The target is a CENP-V/GFA domain-containing protein from Gammaproteobacteria.

Target sequence: MIKGRCECKRVQYRIDGDIRDFSHCHCSQCRRLHGAAFASFAGVRRADFSYDSGESDLKCYASSPTHGRVFCGHCGSNILVELQAEPDELYLAMGTIEGDPALPEGYHIFVDSKAPWHSINDSLFQYPAEPDED

Starting binder sequence: GKYEQYKARLFRAARDMQKITGSAEPPTKVSKKRFKRFIKMAKYALSQVSKSKKLHRMAAEIQRKAKAGVDIRKLAKDVDDFLEELKRVL

Co-folded model of the target and the binder:
Amino acid sequence: MIKGRCECKRVQYRIDGDIRDFSHCHCSQCRRLHGAAFASFAGVRRADFSYDSGESDLKCYASSPTHGRVFCGHCGSNILVELQAEPDELYLAMGTIEGDPALPEGYHIFVDSKAPWHSINDSLFQYPAEPDED
Amino acid sequence: GKYEQYKARLFRAARDMQKITGSAEPPTKVSKKRFKRFIKMAKYALSQVSKSKKLHRMAAEIQRKAKAGVDIRKLAKDVDDFLEELKRVL
Repeated sequence: MIKGRCECKRVQYRIDGDIRDFSHCHCSQCRRLHGAAFASFAGVRRADFSYDSGESDLKCYASSPTHGRVFCGHCGSNILVELQAEPDELYLAMGTIEGDPALPEGYHIFVDSKAPWHSINDSLFQYPAEPDED
Repeated sequence: GKYEQYKARLFRAARDMQKITGSAEPPTKVSKKRFKRFIKMAKYALSQVSKSKKLHRMAAEIQRKAKAGVDIRKLAKDVDDFLEELKRVL
């Protein structure tokens, strides 16, 4: 079981299952919304996720017709992203996850949009945009 | 160093494939996409750590079958055999 929370601790959640995907997104939207060189996400099944508290404090920003970005309305912590194309999956902001959970092999996406002041120094695979080659 | 990093990445990607092939869940569009990603990542890491012809053939065959649309659960033996050969060689 994996636990996570926002900074102010109002929003708390758990995952009763595995993290199935681990990515670092360098797109400009992620950089702005997270205030960072990139945003890191843990992909989980919606069925494995539940809020333990603070669901009423959540707000959602519809960053496109297909992306909903959920954050704590009190402290601003980004919690997760919902994708219309993948209704049974949630993408959790890695920074809100507690501990050192088991992760699948990570990778970078939208590296063509990488911040010019940041250098990627790990050995993880890098995709210029979306990782889709067929 | 870099060798040990790529070796760790290779074993991790192989275990990630194994989790998908061994899942009780039916394959989904998302899980198939993730499997194809893990085999691509494994092939890249393998190229950095080993010239074993057998390992490269096994990885290429897994990728070929995945791209051809073979039910990824039927690749469980292929992935298990690949992981066993990785342990034997590396």

All structures are computed, and each change in binding reflects how a model rates the predicted interface, not a measurement.

## Variant 1: positions 2 and 9

K2→F and R9→S, both in binder helix 1, give a large predicted gain over the start, and this variant becomes the working design. R9 lies against target E105 and L124, forming a salt bridge with E105 and a hydrogen bond with S123. The much smaller S9 simply hydrogen-bonds to E105. F2 grazes target N121, whereas K2 has no lasting contact. A short polar side chain may fit better beside E105, but neither edit is tested alone.

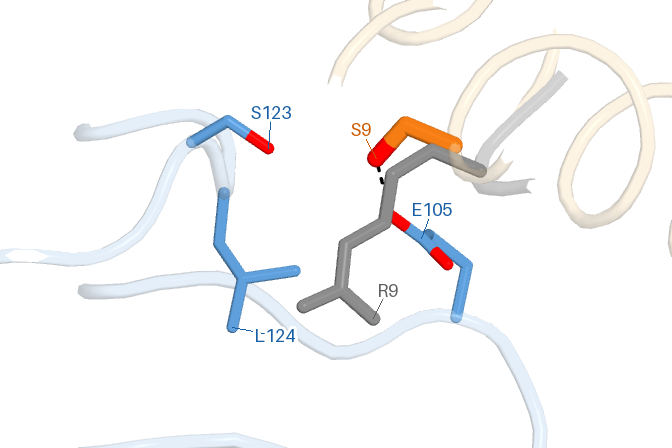
R9→S beside target E105, S123 and L124, with the old side chain gray, the new one orange and target residues blue. Dashes in these pictures mark polar contacts in a single prediction; the description keeps to bonds found in a majority of the models.

## Variant 2: positions 33 and 34

With K33→N and R34→K in helix 2, the binder scores far below the working design. K33 forms a salt bridge with target E86, and R34 bridges target D21 and E89. The variant cannot be placed reliably, so its contacts are unknown. Asparagine removes a charge, and lysine may span two carboxylates less well than arginine does.

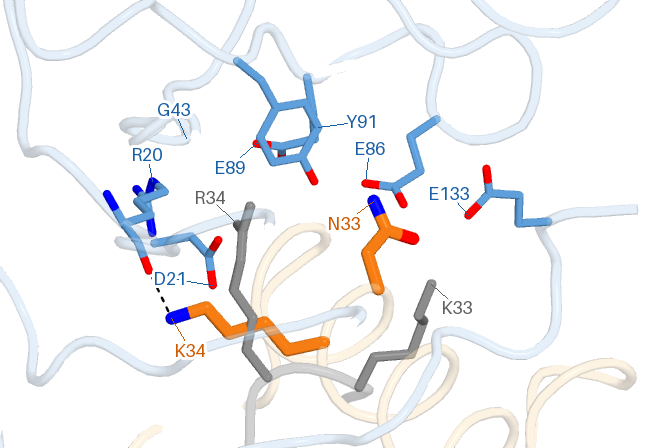
R34→K and K33→N near target D21, E86, E89 and Y91.

## Variant 3: position 37

R37→N, in helix 2, is expected to hurt binding greatly. R37 pairs with target D21, hydrogen-bonds to Y107 and rests against Y107 and Y127. The new binding geometry is uncertain, but a short, neutral asparagine probably cannot serve both the acid and the aromatic rings.

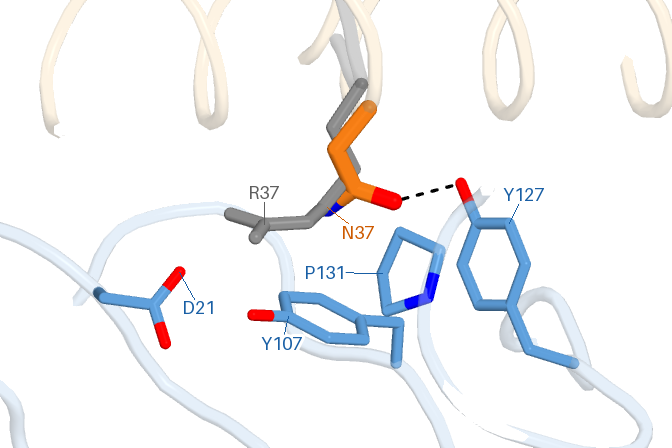
R37→N with target D21, Y107 and Y127.

## Variant 4: positions 36 and 37

Combining K36→G and R37→W in helix 2 causes a large predicted loss. K36 only brushes target E133 and D134, while R37 supplies a salt bridge to target D21 that tryptophan cannot make. Glycine may also weaken the helix, though no dependable complex emerges to support either explanation.

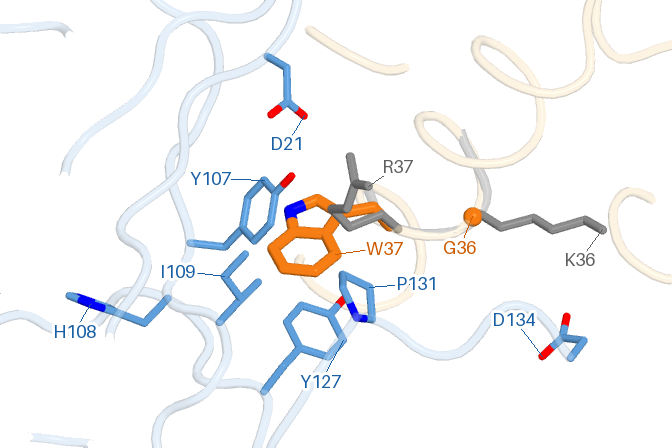
R37→W and K36→G, laid onto the working design's pose, near target D21, Y107, Y127 and D134.

## Variant 5: positions 34 and 41

The helix 2 edits R34→Y and M41→A make a far poorer predicted binder. Tyrosine lacks the charge that R34 offers target D21 and E89, and alanine lacks the length that M41 lays across target E105, Y107 and F125. The new interface is unresolved, and either edit could be responsible.

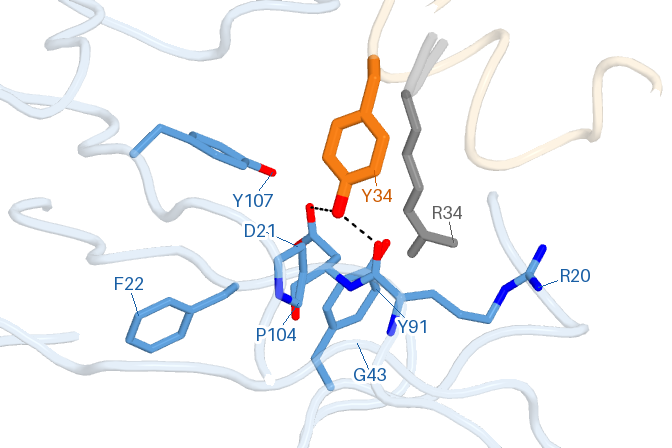
R34→Y among target R20, D21 and Y91.

## Variant 6: position 52

S52→D, in a binder loop, is expected to help binding and is carried forward. Neither side chain keeps contact with the target, so local contacts do not explain the gain. Elsewhere, binder R37 gains a salt bridge to target E133, and binder R34 no longer sits unfavorably near the positive charge of target R20. Binder K40 and K67 lose their contacts with target D132 and D134, respectively.

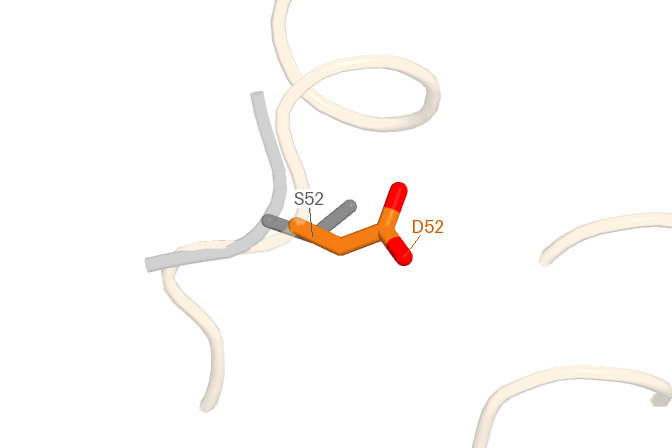
S52→D, with no target residue near enough to draw.

## Variant 7: positions 2 and 44

F2→K in helix 1 and Y44→H in helix 2 together score above the working design, and both are kept. The restored K2 grazes target S123, whereas F2 by now has no consistent partner. H44 rests on target F125, as Y44 does. Binder Q5 regains a hydrogen bond to target S123, and binder K67 again meets target D134. These shifts may contribute, but neither edit can be credited separately.

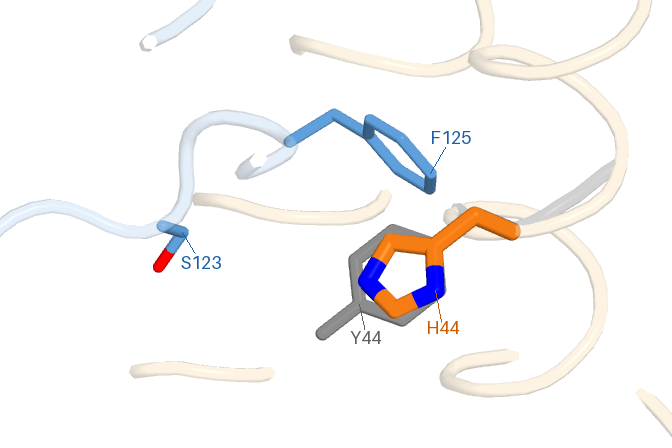
Y44→H beside target S123 and F125.

## Variant 8: position 16

A large predicted loss follows D16→H in helix 1. D16 sits against target P104 and hydrogen-bonds to the backbone of target E105. The model cannot settle on a placement for the variant, but a bulkier ring plausibly disrupts this close backbone contact.

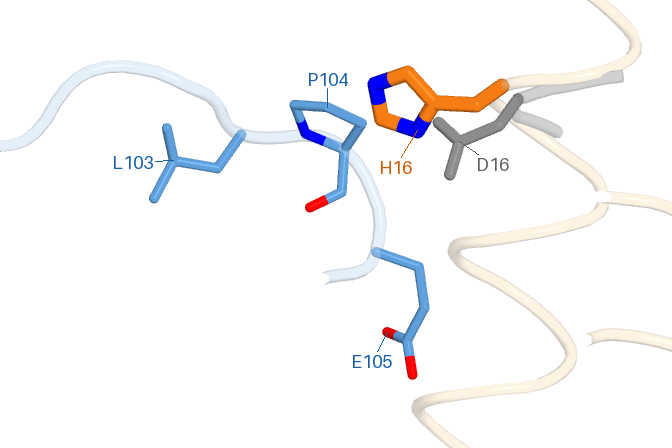
D16→H with target L103, P104 and E105.

## Variant 9: positions 38 and 41

F38→K and M41→Q, both in helix 2, are expected to hurt binding badly. F38 covers target P104, and M41 contacts the neighboring E105, Y107 and F125. The new contacts are undetermined, although polar side chains probably suit this largely nonpolar patch poorly.

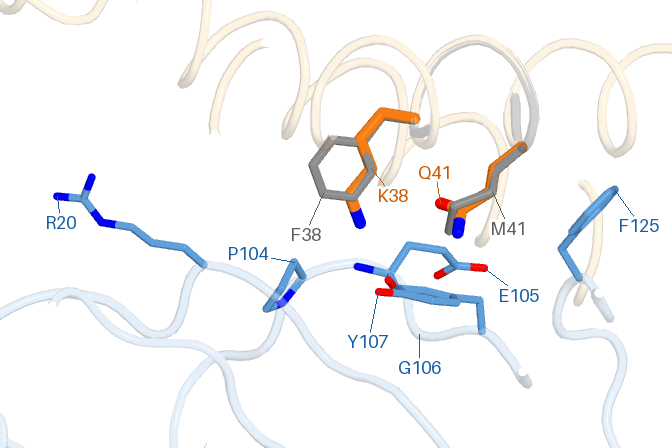
M41→Q and F38→K, overlaid on the working design's pose, near target P104, E105, Y107 and F125.

## Variant 10: position 37

R37→H yields a poorer predicted binder. H37 still lies against target Y107 and Y127, and its hydrogen bond goes to Y127 instead of Y107. The salt bridge to target D21 disappears, as does binder M41's contact with Y107. Retained aromatic contacts may explain why the loss is milder than with asparagine, while all three replacements tried here point to a need for arginine's charge and reach.

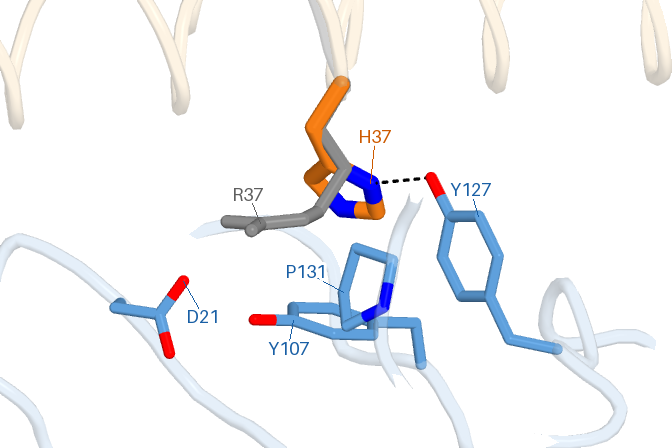
R37→H beside target D21, Y107 and Y127.

## Variant 11: position 30

V30→K, in helix 2, scores far below the working design. Valine nestles against target E86 and E89, whereas lysine touches only E89 and forms no salt bridge. Binder R34 now lies near the like charge of target R20 and loses its packing against D21, and binder Q5 and E25 also lose contacts. Despite the acidic neighbors, compact shape seems to matter more here than positive charge.

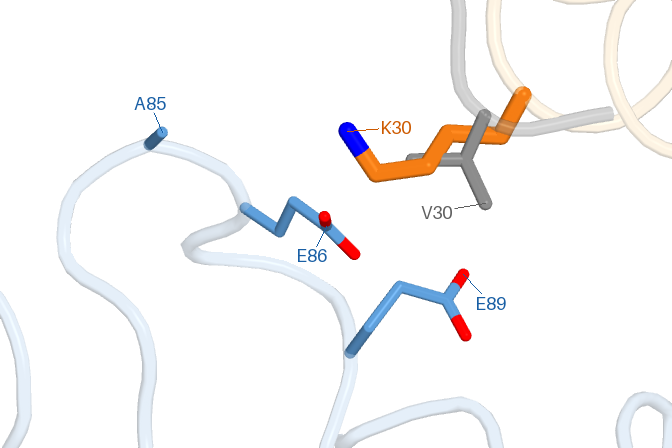
V30→K with target A85, E86 and E89.

## Variant 12: positions 13 and 30

Pairing A13→L in helix 1 with V30→Y in helix 2 brings a large predicted loss. A13 only skims target E105, while V30 fits against target E86 and E89. Either larger side chain could crowd the interface, but the modelled complex is too uncertain to show this.

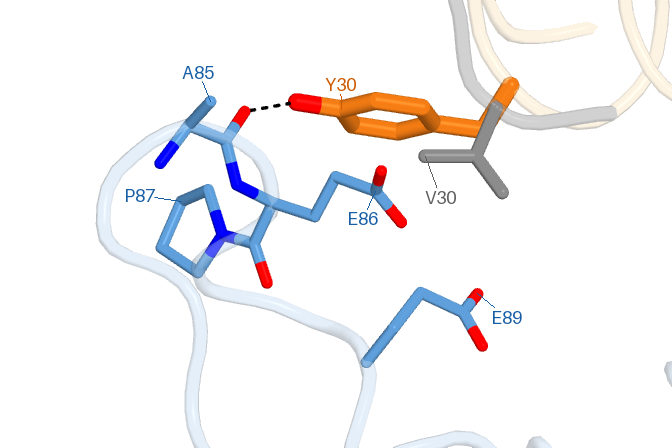
V30→Y near target A85, E86, P87 and E89.

## Variant 13: positions 41 and 43

M41→R and K43→R in helix 2 produce a much poorer predicted binder. K43 has no regular target partner, while M41 lies across target E105, Y107 and F125. A charge at position 41 is therefore the likelier cause, though the edits are not separated and the variant's placement is unreliable.

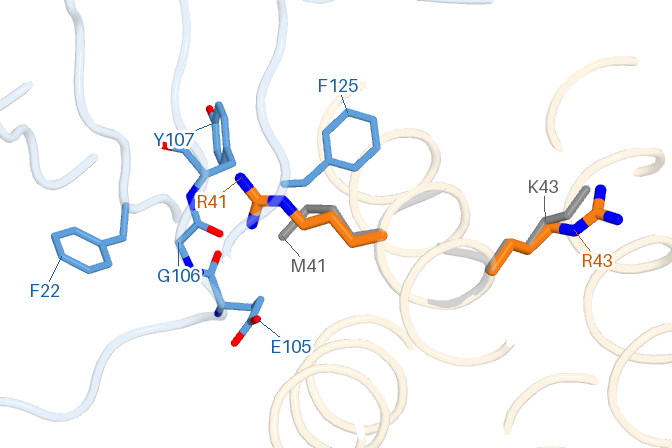
M41→R and K43→R, superimposed on the working design's pose, near target E105, Y107 and F125.

## Variant 14: positions 30 and 41

Together, V30→I and M41→Q in helix 2 are expected to hurt binding substantially. Isoleucine adds bulk where valine meets target E86 and E89, and glutamine puts an amide where methionine meets target Y107 and F125. No trustworthy arrangement is obtained. Both variants carrying Q41 fare badly, but each has a second edit.

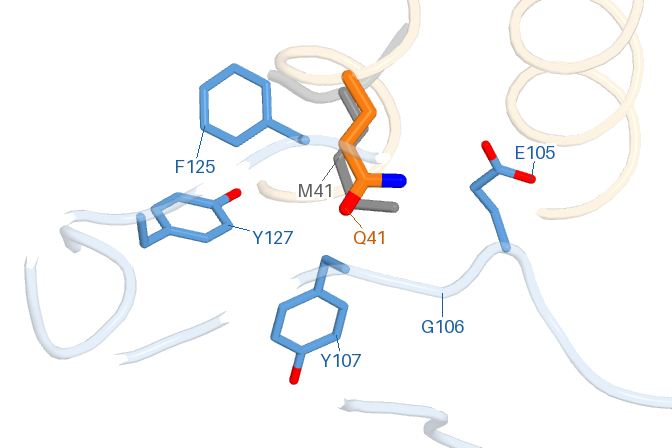
M41→Q among target E105, Y107 and F125.

## Variant 15: positions 6 and 33

With Y6→T in helix 1 and K33→Y in helix 2, the predicted loss is large. Y6 leans on target S123, and K33 now makes only glancing contact with target E86 and E133. Threonine may be too short, or tyrosine ill-suited to the acidic surroundings, but the new contacts cannot be assigned.

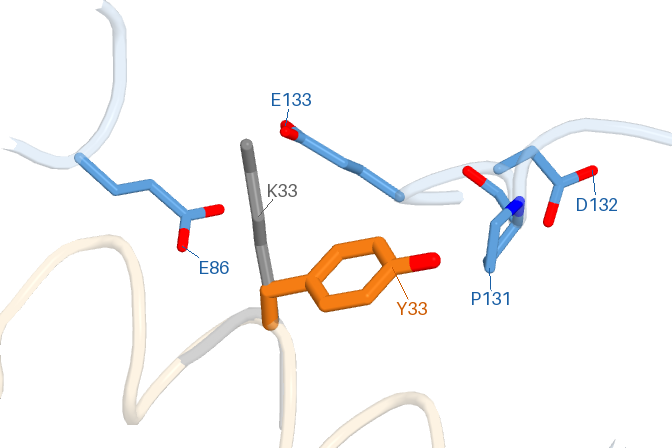
K33→Y, laid onto the working design's pose, near target E86, D132 and E133.

## Variant 16: position 40

K40→F, in helix 2, leaves predicted binding essentially unchanged and is not kept. Both side chains rest against target F125 and Y127, suggesting that lysine's hydrocarbon stem and a phenyl ring serve about equally well.

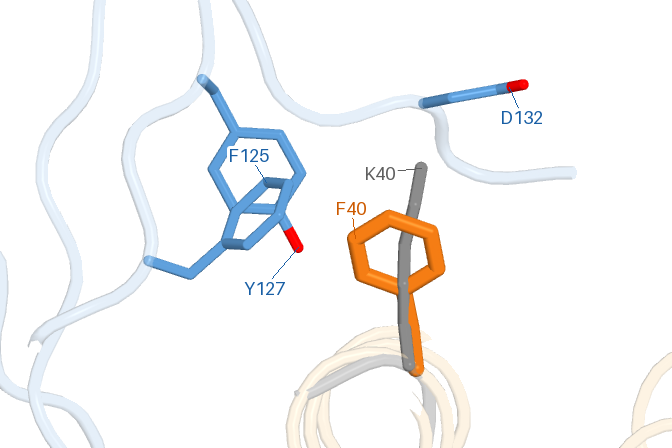
K40→F beside target F125, Y127 and D132.

## Final design and target preferences

The best design is variant 7, which scores far above the start and differs from it by R9→S, Y44→H and S52→D.

Final binder sequence: GKYEQYKASLFRAARDMQKITGSAEPPTKVSKKRFKRFIKMAKHALSQVSKDKKLHRMAAEIQRKAKAGVDIRKLAKDVDDFLEELKRVL

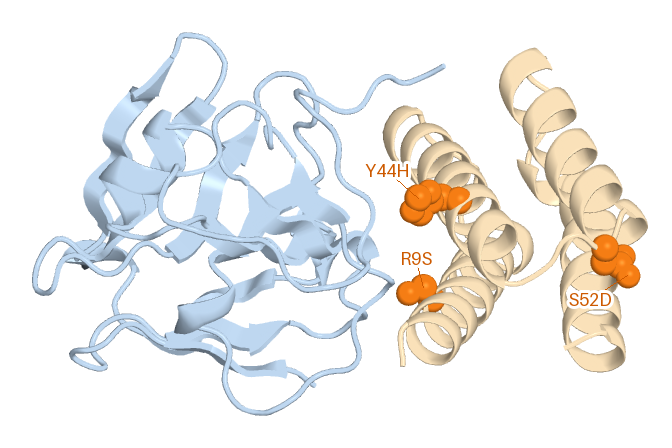
The final complex, with the target pale blue, the binder pale orange and side chains that differ from the start as orange spheres.

The predictions favor an interface centered on binder helix 2. It presents arginine at 37 for target D21 and the nearby tyrosines, and compact valine at 30 against target E86 and E89. Paired edits suggest, less directly, keeping R34 for target D21 and E89, and nonpolar F38 and M41 over target P104, Y107 and F125. Position 40 accepts lysine or phenylalanine, and a ring at 44 also meets F125.

In helix 1, the predictions favor D16 against the backbone of target E105, with small, polar S9 also bonding to E105 in the best design. Binder R12 and the loop residue E25 add salt bridges whose importance is untested, and loop D52 is favored without touching the target. The changes to avoid are replacing either helix 2 arginine, enlarging positions 16 or 30, and putting small, polar or charged side chains in place of F38 and M41.